The target was an HNH endonuclease, possibly a single domain of it, with the sequence: MKKEDRLKIYRKYDGHCAYCGKSIEYKDMQVDHLVPKNRGCYSRWSDKEGKFVVSHGDDSMENYMPSCRSCNLRKRDMSLEQFRSEITRQAKGLLNGKASFQVKMSLAYGLIEEHFDRQIEFYFEKFK
The binder was a nanobody, numbered here sequentially along its chain, with the starting sequence: QVQLQESGGGLVQSGGSLRLSCAASRNIYGLPRRGWYRQAPGNQRELVASITVAERTEYVDSVKGRFTISRDIAENTVYLQMNSLNPEDTAVYYCKGTTTYYGIRYSYWGKGTQVTVSS

Here is the predicted structure of the unmutated complex.
């Protein structure tokens, strides 16, 4: 990837992760495919070509997203909606008897609250 | 843990120019907003200029047209080009960096560099 394109991606959301919105160091920025190229691929019938064709994300600037390492590793090749659902699923999993002492005590004493009915909204979806 | 280091200060004659630099340490979470502040003896510290990653700039009125803030993202360095300096610009100049970590803002300051403008 050209240095010029990498800088353009970094500026896209003002030096923040497109997903969680935390600040990222330029040299630590990961470049994510919003629509995955590899694991999100599927075969579909094309009437125009009379055969099955592969549909997947592209290498356009519109499909490139600046990401922190944590969000990049967890999204992998998930679709955006799969990633959105996965965040909620992981949070709910914390309460299935496997919660850490910190989570248990914080909930027990009201220092944190669960809001699992809250819709996940990514930073880039709020960015103006 | 973030370290900001100013350089480029010094003594200059009225009408002269100086260029300040502020390098940020490699142990940072990113500093999307960077800025320069100054403090003269007996005065409060004031904003001089700021810049974002998107290159949105802000200047105090007294330096508009004379000072230019810029940044080199790859070198993690911010610059302040100071032209047409006058004795009123004499101050310690501090760089500031601001980061966001899961919705919480943190600010970091350099140690400062002296700028002295003589008549």
């Amino acid at each position: 990837m050209k240095k010029e394109d990498r800088l353009k991606i970094y500026r896209k959301y003002d030096g923040h992760c497109a997903y969680c919105g935390k600040s990222i160091e330029y040299k630590d920025m990961q470049v994510d495919h919003l629509v995955p190229k590899n694991r999100g691929c599927y075969s579909r019938w094309s009437d125009k070509e009379g055969k099955f064709v592969v549909s997947h994300g592209d290498d356009s600037m519109e499909n490139y997203m600046p990401s922190c390492r944590s969000c990049n590793l967890r999204k992998r090749d998930m679709s955006l909606e799969q990633f959105r659902s996965e965040i909620t699923r992981q949070a709910k999993g914390l309460l299935n008897g496997k919660a850490s002492f910190q989570v248990k005590m914080s909930l027990a004493y009201g220092l944190i609250e669960e809001h699992f009915d809250r819709q996940i909204e990514f930073y880039f979806e709020k960015f103006k | 843990q973030v370290q900001l280091q100013e350089s480029g200060g010094g003594l200059v004659q009225s009408g002269g120019s100086l260029r300040l630099s502020c390098a940020a340490s490699r142990n940072i979470y990113g500093l999307p907003r960077r800025g320069w502040y100054r403090q003269a003896p007996g005065n409060q510290r004031e904003l001089v200029a700021s810049i974002t990653v998107a290159e949105r700039t802000e200047y105090v009125d007294s330096v508009k047209g004379r000072f230019t803030i810029s940044r080199d993202i790859a070198e993690n360095t911010v610059y302040l080009q100071m032209n047409s300096l006058n004795p009123e610009d004499t101050a310690v100049y501090y760089c500031k960096g601001t980061t966001t970590y899961y919705g919480i803002r943190y600010s970091y300051w350099g140690k400062g560099t002296q700028v002295t403008v003589s008549s």
Both the complexes and the binding outcomes described below were generated by a structure prediction model; none was measured.

The first mutant carried V53A/E55V, two substitutions in CDR2. Compared with the parent, here the starting design, it was predicted to bind equivalently. In the parent, Val53 packed against the target's Tyr10, Arg11, Asp14 and Gly15 and made a backbone hydrogen bond to Asp14, while Glu55 formed a salt bridge with Arg11. Ala53 kept the backbone bond and its packing on Tyr10 and Asp14, but Val55 made only slight contact with Arg11. Valine has no charge to pair with arginine, yet the loss carried no visible penalty. Binder Ala74 also gained packing on Tyr26, which may have compensated. The parent was retained.

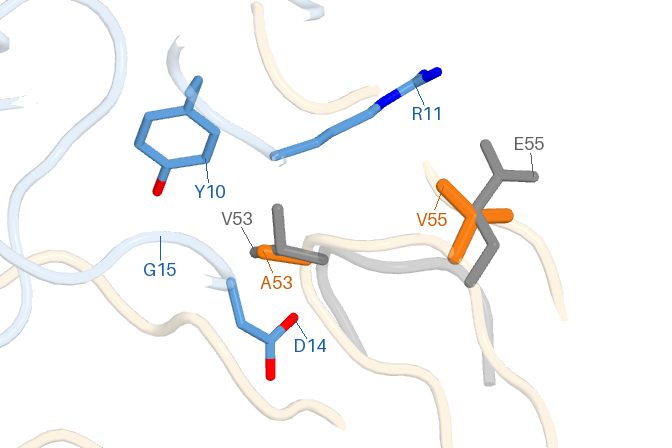
Close-up of V53A and E55V, with the old side chains in gray, the new ones in orange and the target's Tyr10, Arg11, Asp14 and Gly15 in blue. In every panel, a dashed line is a polar contact in that particular model; the description keeps to bonds found in a majority of the models.

The next mutant combined Y29W/P32R in CDR1. The consequence for complex formation was a large predicted loss. Tyr29 had paired backbone to backbone with target Ile24, and Pro32 had packed on His16 and Ser23. The model placed neither new residue with confidence, so no replacement contacts could be read. Both substitutions added bulk, which this closely packed loop may not have accommodated, but the pair was not separated. The parent was unchanged.

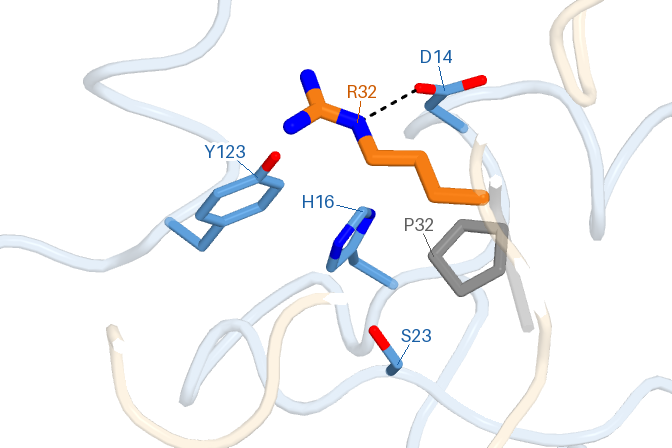
Close-up of P32R, with the target's Asp14, His16, Ser23 and Tyr123.

R26Y/Y29M also altered CDR1. With these substitutions in the binder, predicted binding stayed level with the parent. Arg26 had only grazed Lys27 of the target; Tyr26 packed on Glu25, Lys27 and Asp28 and hydrogen-bonded to Asp28. Met29 gave up the backbone pairing with Ile24 and made a backbone hydrogen bond to Ser23 instead. Binder Ala54 gained packing on Asp14. The new aromatic and polar contacts of Tyr26 probably offset what was lost at position 29. The mutant was not carried forward.

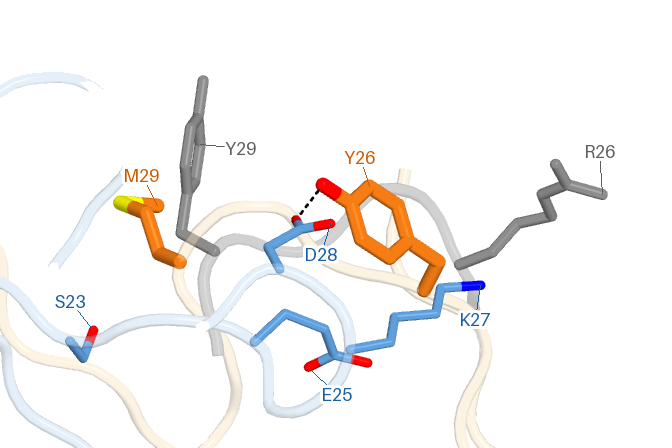
Close-up of R26Y and Y29M, with the target's Ser23, Glu25, Lys27 and Asp28.

T100I was a single substitution in CDR3. Against the parent, the mutant was predicted to be far worse. Thr100 had bonded to target Ser23 through its backbone, including a backbone-to-backbone pair. No reliable position was predicted for Ile100. Isoleucine is not much larger than threonine but lacks its hydroxyl group, so the loss of polarity is the likelier cause. Since nothing else changed, the effect belongs to this substitution alone. Thr100 stayed.

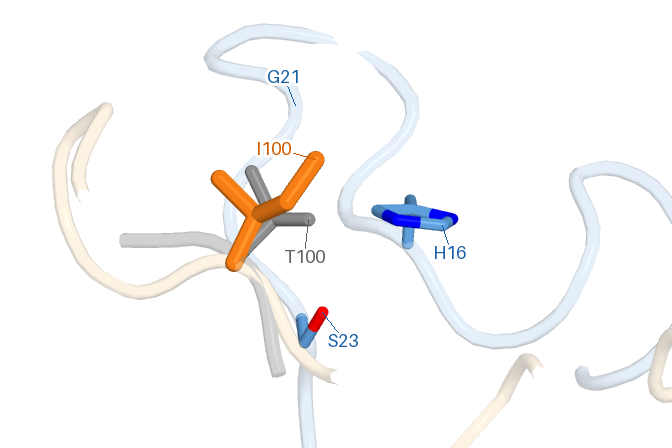
Close-up of T100I, with the target's His16, Gly21 and Ser23.

I28R/V53I paired a CDR1 substitution with one in CDR2. For complex formation with the target, the predicted consequence was no real difference. Ile28 had only brushed Glu25, and Arg28 was scarcely more engaged, lying at the margin of Ser23, Glu25 and Asp28. Ile53, hydrophobic like valine and only slightly larger, preserved every contact of Val53. Elsewhere, binder Arg26 gained a salt bridge with Glu25, while Tyr102 lost its packing on Cys20. The parent was kept.

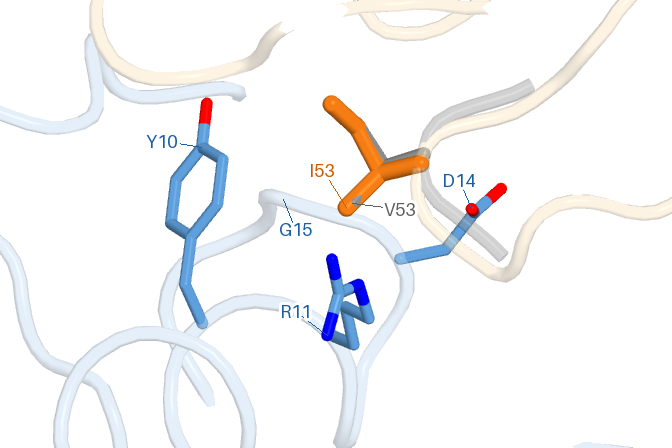
Close-up of V53I, with the target's Tyr10, Arg11, Asp14 and Gly15.

G30E/V53T again joined CDR1 and CDR2. Making both substitutions sent predicted binding down sharply. Gly30 had lain lightly against Ser23, Ile24 and Glu25, and Val53 had held its packing and backbone bond near Asp14. Neither replacement could be located with confidence. Glutamate introduced a sizeable side chain where glycine had none, a plausible source of crowding, although a contribution from Thr53 could not be excluded. The parent stood.

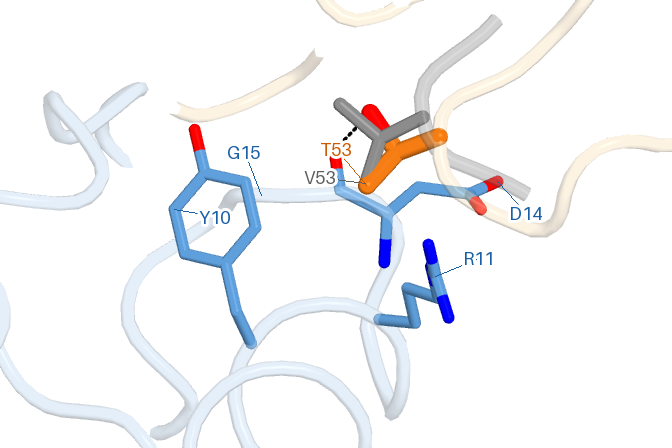
Close-up of V53T, with the target's Tyr10, Arg11, Asp14 and Gly15.

P32K/T52I changed one residue in each of the same two loops. Relative to the parent, this mutant was predicted to be far worse. Pro32 had packed on His16 and Ser23, and Thr52 had lightly touched Asp14. The prediction gave no dependable arrangement for either new residue. Lysine, like the arginine tried earlier at position 32, is long and positively charged, and may have suited this compact site poorly. Ile52 changed at the same time, so the cause remained open. Neither substitution was adopted.

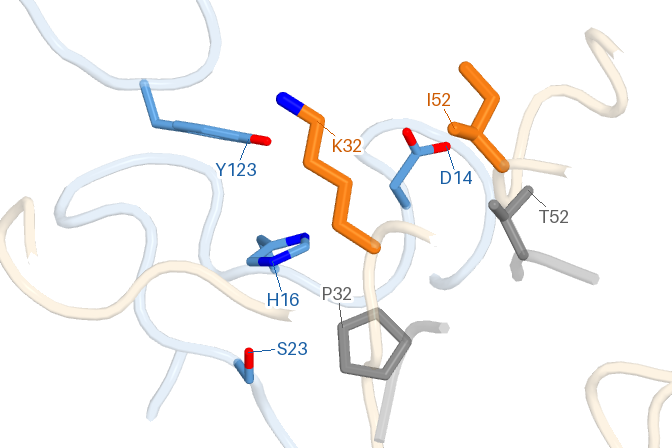
Close-up of P32K and T52I, with the target's Asp14, His16, Ser23 and Tyr123.

I28Y/V53H returned to positions 28 and 53. Its consequence for complex formation was a large predicted loss. Ile28 had made only marginal contact with Glu25, whereas Val53 had packed on four target residues. The contacts of Tyr28 and His53 were left unresolved by the model. Histidine is more polar than the alanine and isoleucine that had been tolerated at position 53, which may have counted against it, but Tyr28 could equally have contributed. The parent remained.

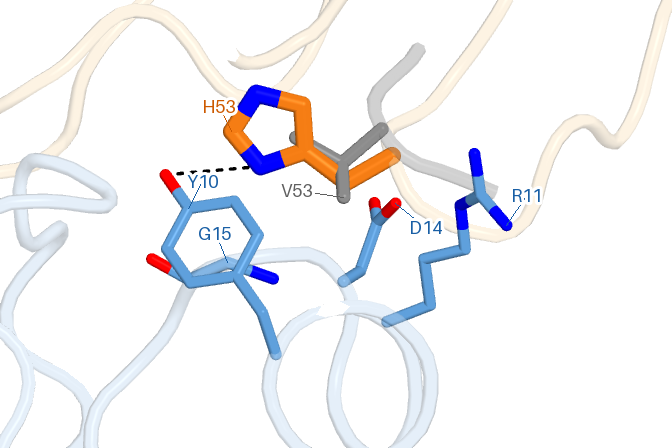
Close-up of V53H, with the target's Tyr10, Arg11, Asp14 and Gly15.

I28L/V53A placed smaller changes at the same two positions. With both in the binder, predicted binding went up. Ala53 kept its backbone hydrogen bond to Asp14 and packed on that residue alone, while Leu28 only skimmed Asp28. Binder Arg26 gained a salt bridge with Glu25, and framework Ile73 lost its packing on Arg11. The direct contacts therefore shrank, and the Arg26 salt bridge had also appeared in I28R/V53I without any benefit, so the contacts do not fully explain the gain. I28L/V53A became the new parent.

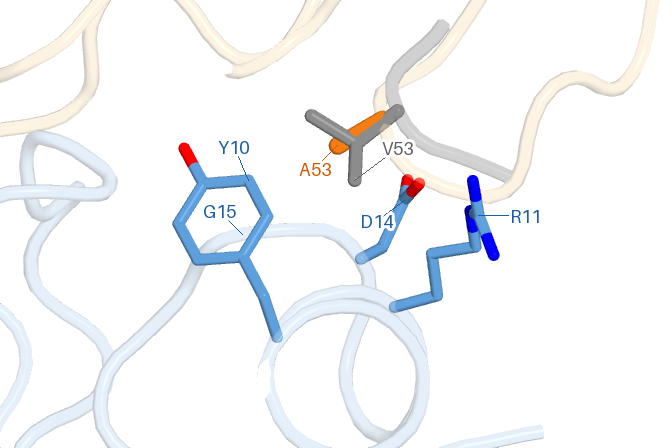
Close-up of V53A, with the target's Tyr10, Arg11, Asp14 and Gly15.

R26H/N27K modified CDR1 of this new parent. Against it, the mutant was predicted to be worse. Arg26 had packed on Glu25 and formed salt bridges with Glu25 and Asp28; His26 made no steady contact with the target. Asn27 had hydrogen-bonded to Glu25 through both backbone and side chain, but Lys27 merely approached Glu25 and Asp28. The backbone pairing of Tyr29 with Ile24 also disappeared, although Ile73 regained Arg11. Loss of arginine's firm positive charge beside two acidic residues probably contributed. Both original residues were kept.

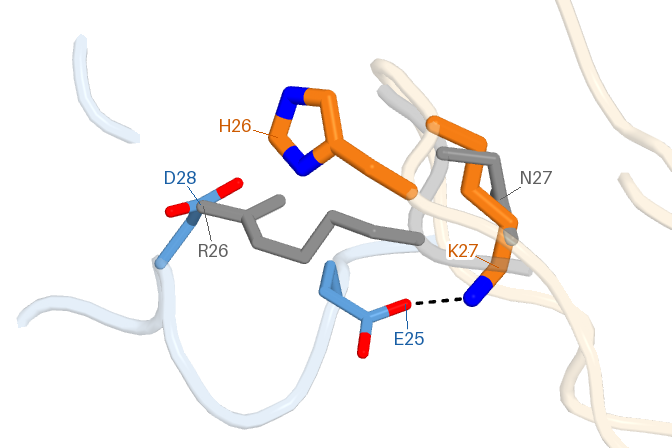
Close-up of R26H and N27K, with the target's Glu25 and Asp28.

T100N was again a lone substitution in CDR3. Its consequence for complex formation was a predicted gain. Asn100 retained both backbone hydrogen bonds to Ser23, and additionally packed on and hydrogen-bonded to His16. The neighboring Thr99 lost its hydrogen bond to Ser23. Asparagine is polar and slightly longer than threonine, which probably let it engage His16 without disturbing the backbone contacts. The effect is attributable to this substitution alone, and T100N joined I28L/V53A in the parent.

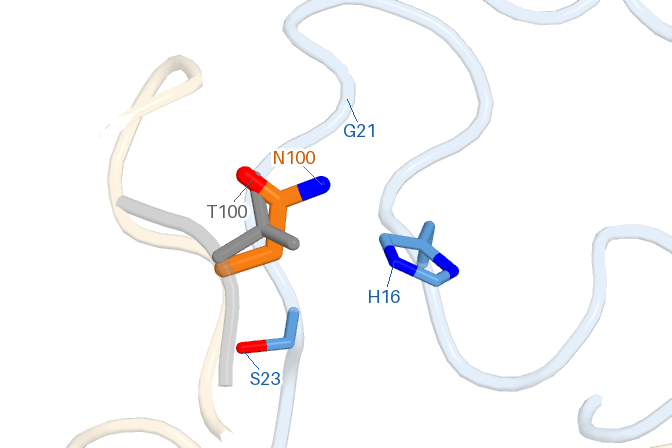
Close-up of T100N, with the target's His16, Gly21 and Ser23.

A54G/E55Y altered adjacent CDR2 residues. With these changes, predicted binding fell steeply. Gly54 kept the backbone hydrogen bond to Asp14, and Tyr55 packed on Arg11 in place of the salt bridge made by Glu55. Pro32 gained Gly15, Ile73 gained Arg11, and Asn100 gained a hydrogen bond to the backbone of Gly21. Against this, backbone hydrogen bonds from Tyr29 to Ser23 and from Ala53 to Asp14 were lost, as was the packing of Ala74 on Tyr26. The missing salt bridge is an insufficient explanation, since E55V had also removed it without a penalty; the wider losses may matter more. The parent was retained.

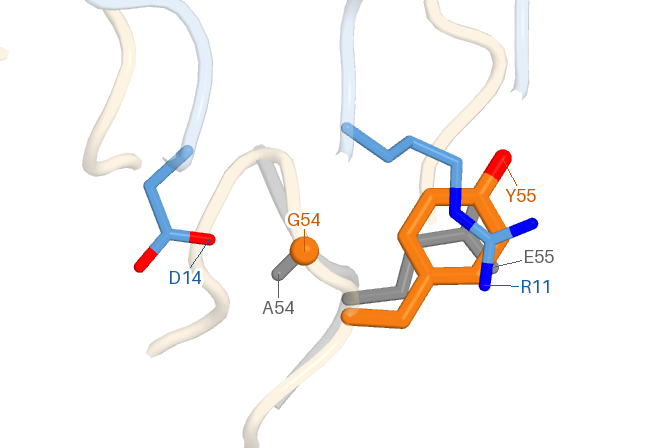
Close-up of A54G and E55Y, with the target's Arg11 and Asp14.

N27Y/G30L placed two larger residues in CDR1. Compared with the parent, the mutant was predicted to be far worse. Asn27 had hydrogen-bonded to Glu25 through backbone and side chain, and Gly30 had rested lightly near Ser23, Ile24 and Glu25. Neither Tyr27 nor Leu30 was confidently positioned. Added bulk is a reasonable suspect, as it was for G30E, but the two substitutions were not tested apart. Neither was carried forward.

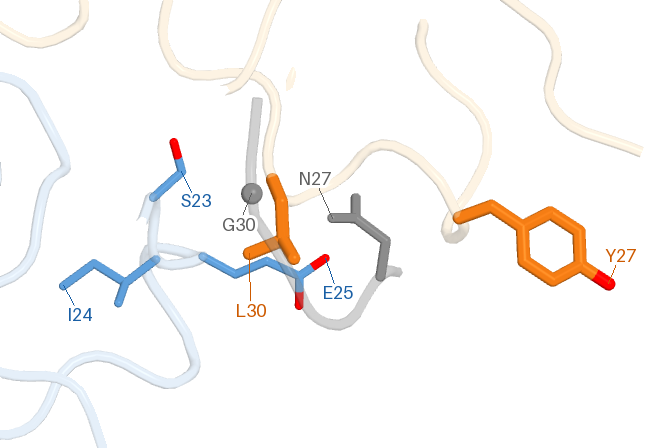
Close-up of N27Y and G30L, with the target's Ser23, Ile24 and Glu25.

P32T/A53G made modest changes in CDR1 and CDR2. The predicted consequence for complex formation was no real difference. Thr32 packed on Gly15, His16 and Ser23 and added a hydrogen bond to Ser23; Gly53 kept the backbone bond to Asp14 but lost the packing. Leu28 gained a backbone hydrogen bond to Lys22. Tyr29, however, lost its backbone bonds to Ser23 and Ile24, and Asn100 exchanged its hydrogen bond to His16 for one to the backbone of Gly21. These gains and losses apparently balanced. The parent did not change.

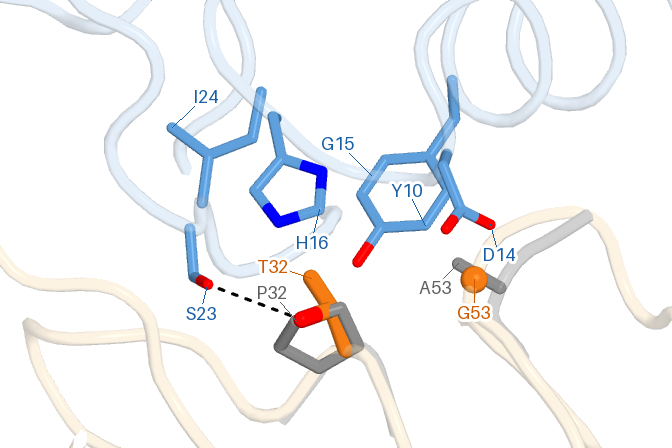
Close-up of P32T and A53G, with the target's Tyr10, Asp14, Gly15, His16, Ser23 and Ile24.

L28K/S107D introduced one charge of each sign, in CDR1 and CDR3. With both in the binder, predicted binding went up. Lys28, like Leu28, barely reached target Lys22, and position 107 made no steady contact before or after. The only recorded gain was Ile73 packing on Arg11, a contact that had also appeared in weaker mutants. The interface therefore does not explain the improvement, and neither substitution can be credited separately. Both were adopted.

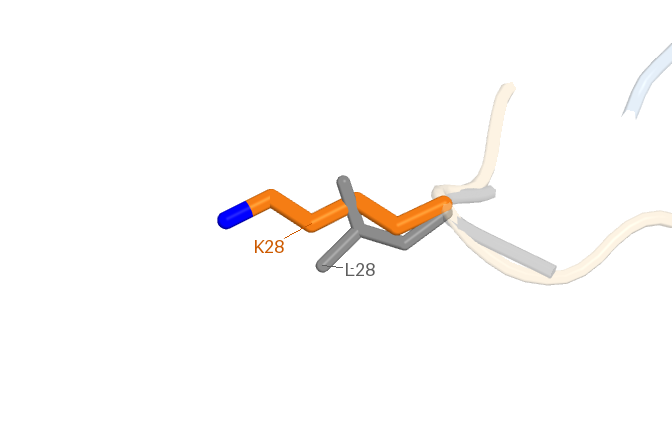
Close-up of L28K, with no target residue near enough to be drawn.

The best design overall thus combined I28K, V53A, T100N and S107D, and was predicted to be far better than the starting design, with moderate confidence in its interface: QVQLQESGGGLVQSGGSLRLSCAASRNKYGLPRRGWYRQAPGNQRELVASITAAERTEYVDSVKGRFTISRDIAENTVYLQMNSLNPEDTAVYYCKGTTNYYGIRYDYWGKGTQVTVSS

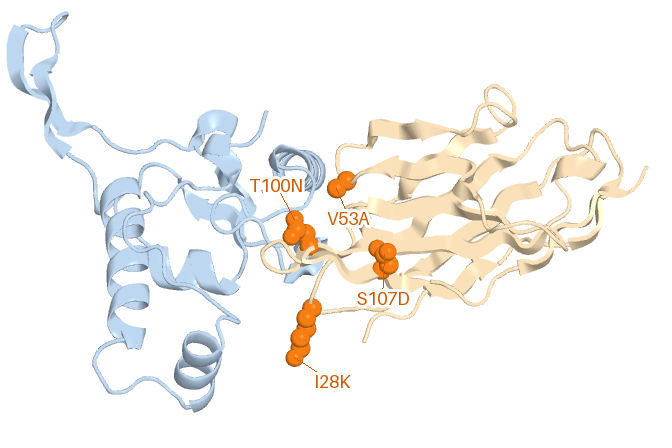
The whole final complex, with the target in pale blue, the binder in pale orange and the side chains that differ from the start as orange spheres.

Taken together, the predictions favor a binder that meets the target's loop from Asp14 to Glu25 and its flanking helices with compact, mostly polar loops. CDR3 position 100 gave the clearest lesson, having been tested alone: a polar side chain was needed there, and asparagine, which packs on His16 while its backbone holds Ser23, was preferred to threonine, whereas isoleucine was strongly disfavored.

In CDR1, Arg26 and Asn27 suit the acidic Glu25 and Asp28. Tyrosine at position 26 was tolerated in the starting background, so arginine is favored rather than strictly required. Small residues appear advisable at positions 30 and 32: glycine at the former, and proline or threonine at the latter. Larger replacements there accompanied large losses, though always alongside a second substitution.

In CDR2, position 53 accepted small or hydrophobic residues while its backbone held Asp14; threonine and histidine there appeared only in mutants that fared far worse. Glu55 pairs with Arg11, but that salt bridge did not prove indispensable. Framework Ile73, never varied, supplies hydrophobic packing on Leu7, Tyr10, Arg11 and Tyr26. The benefit of Lys28 with Asp107 is best treated as a joint, unexplained effect. Above all, the predictions advise against bulk in the tight parts of CDR1 and against losing polarity at position 100.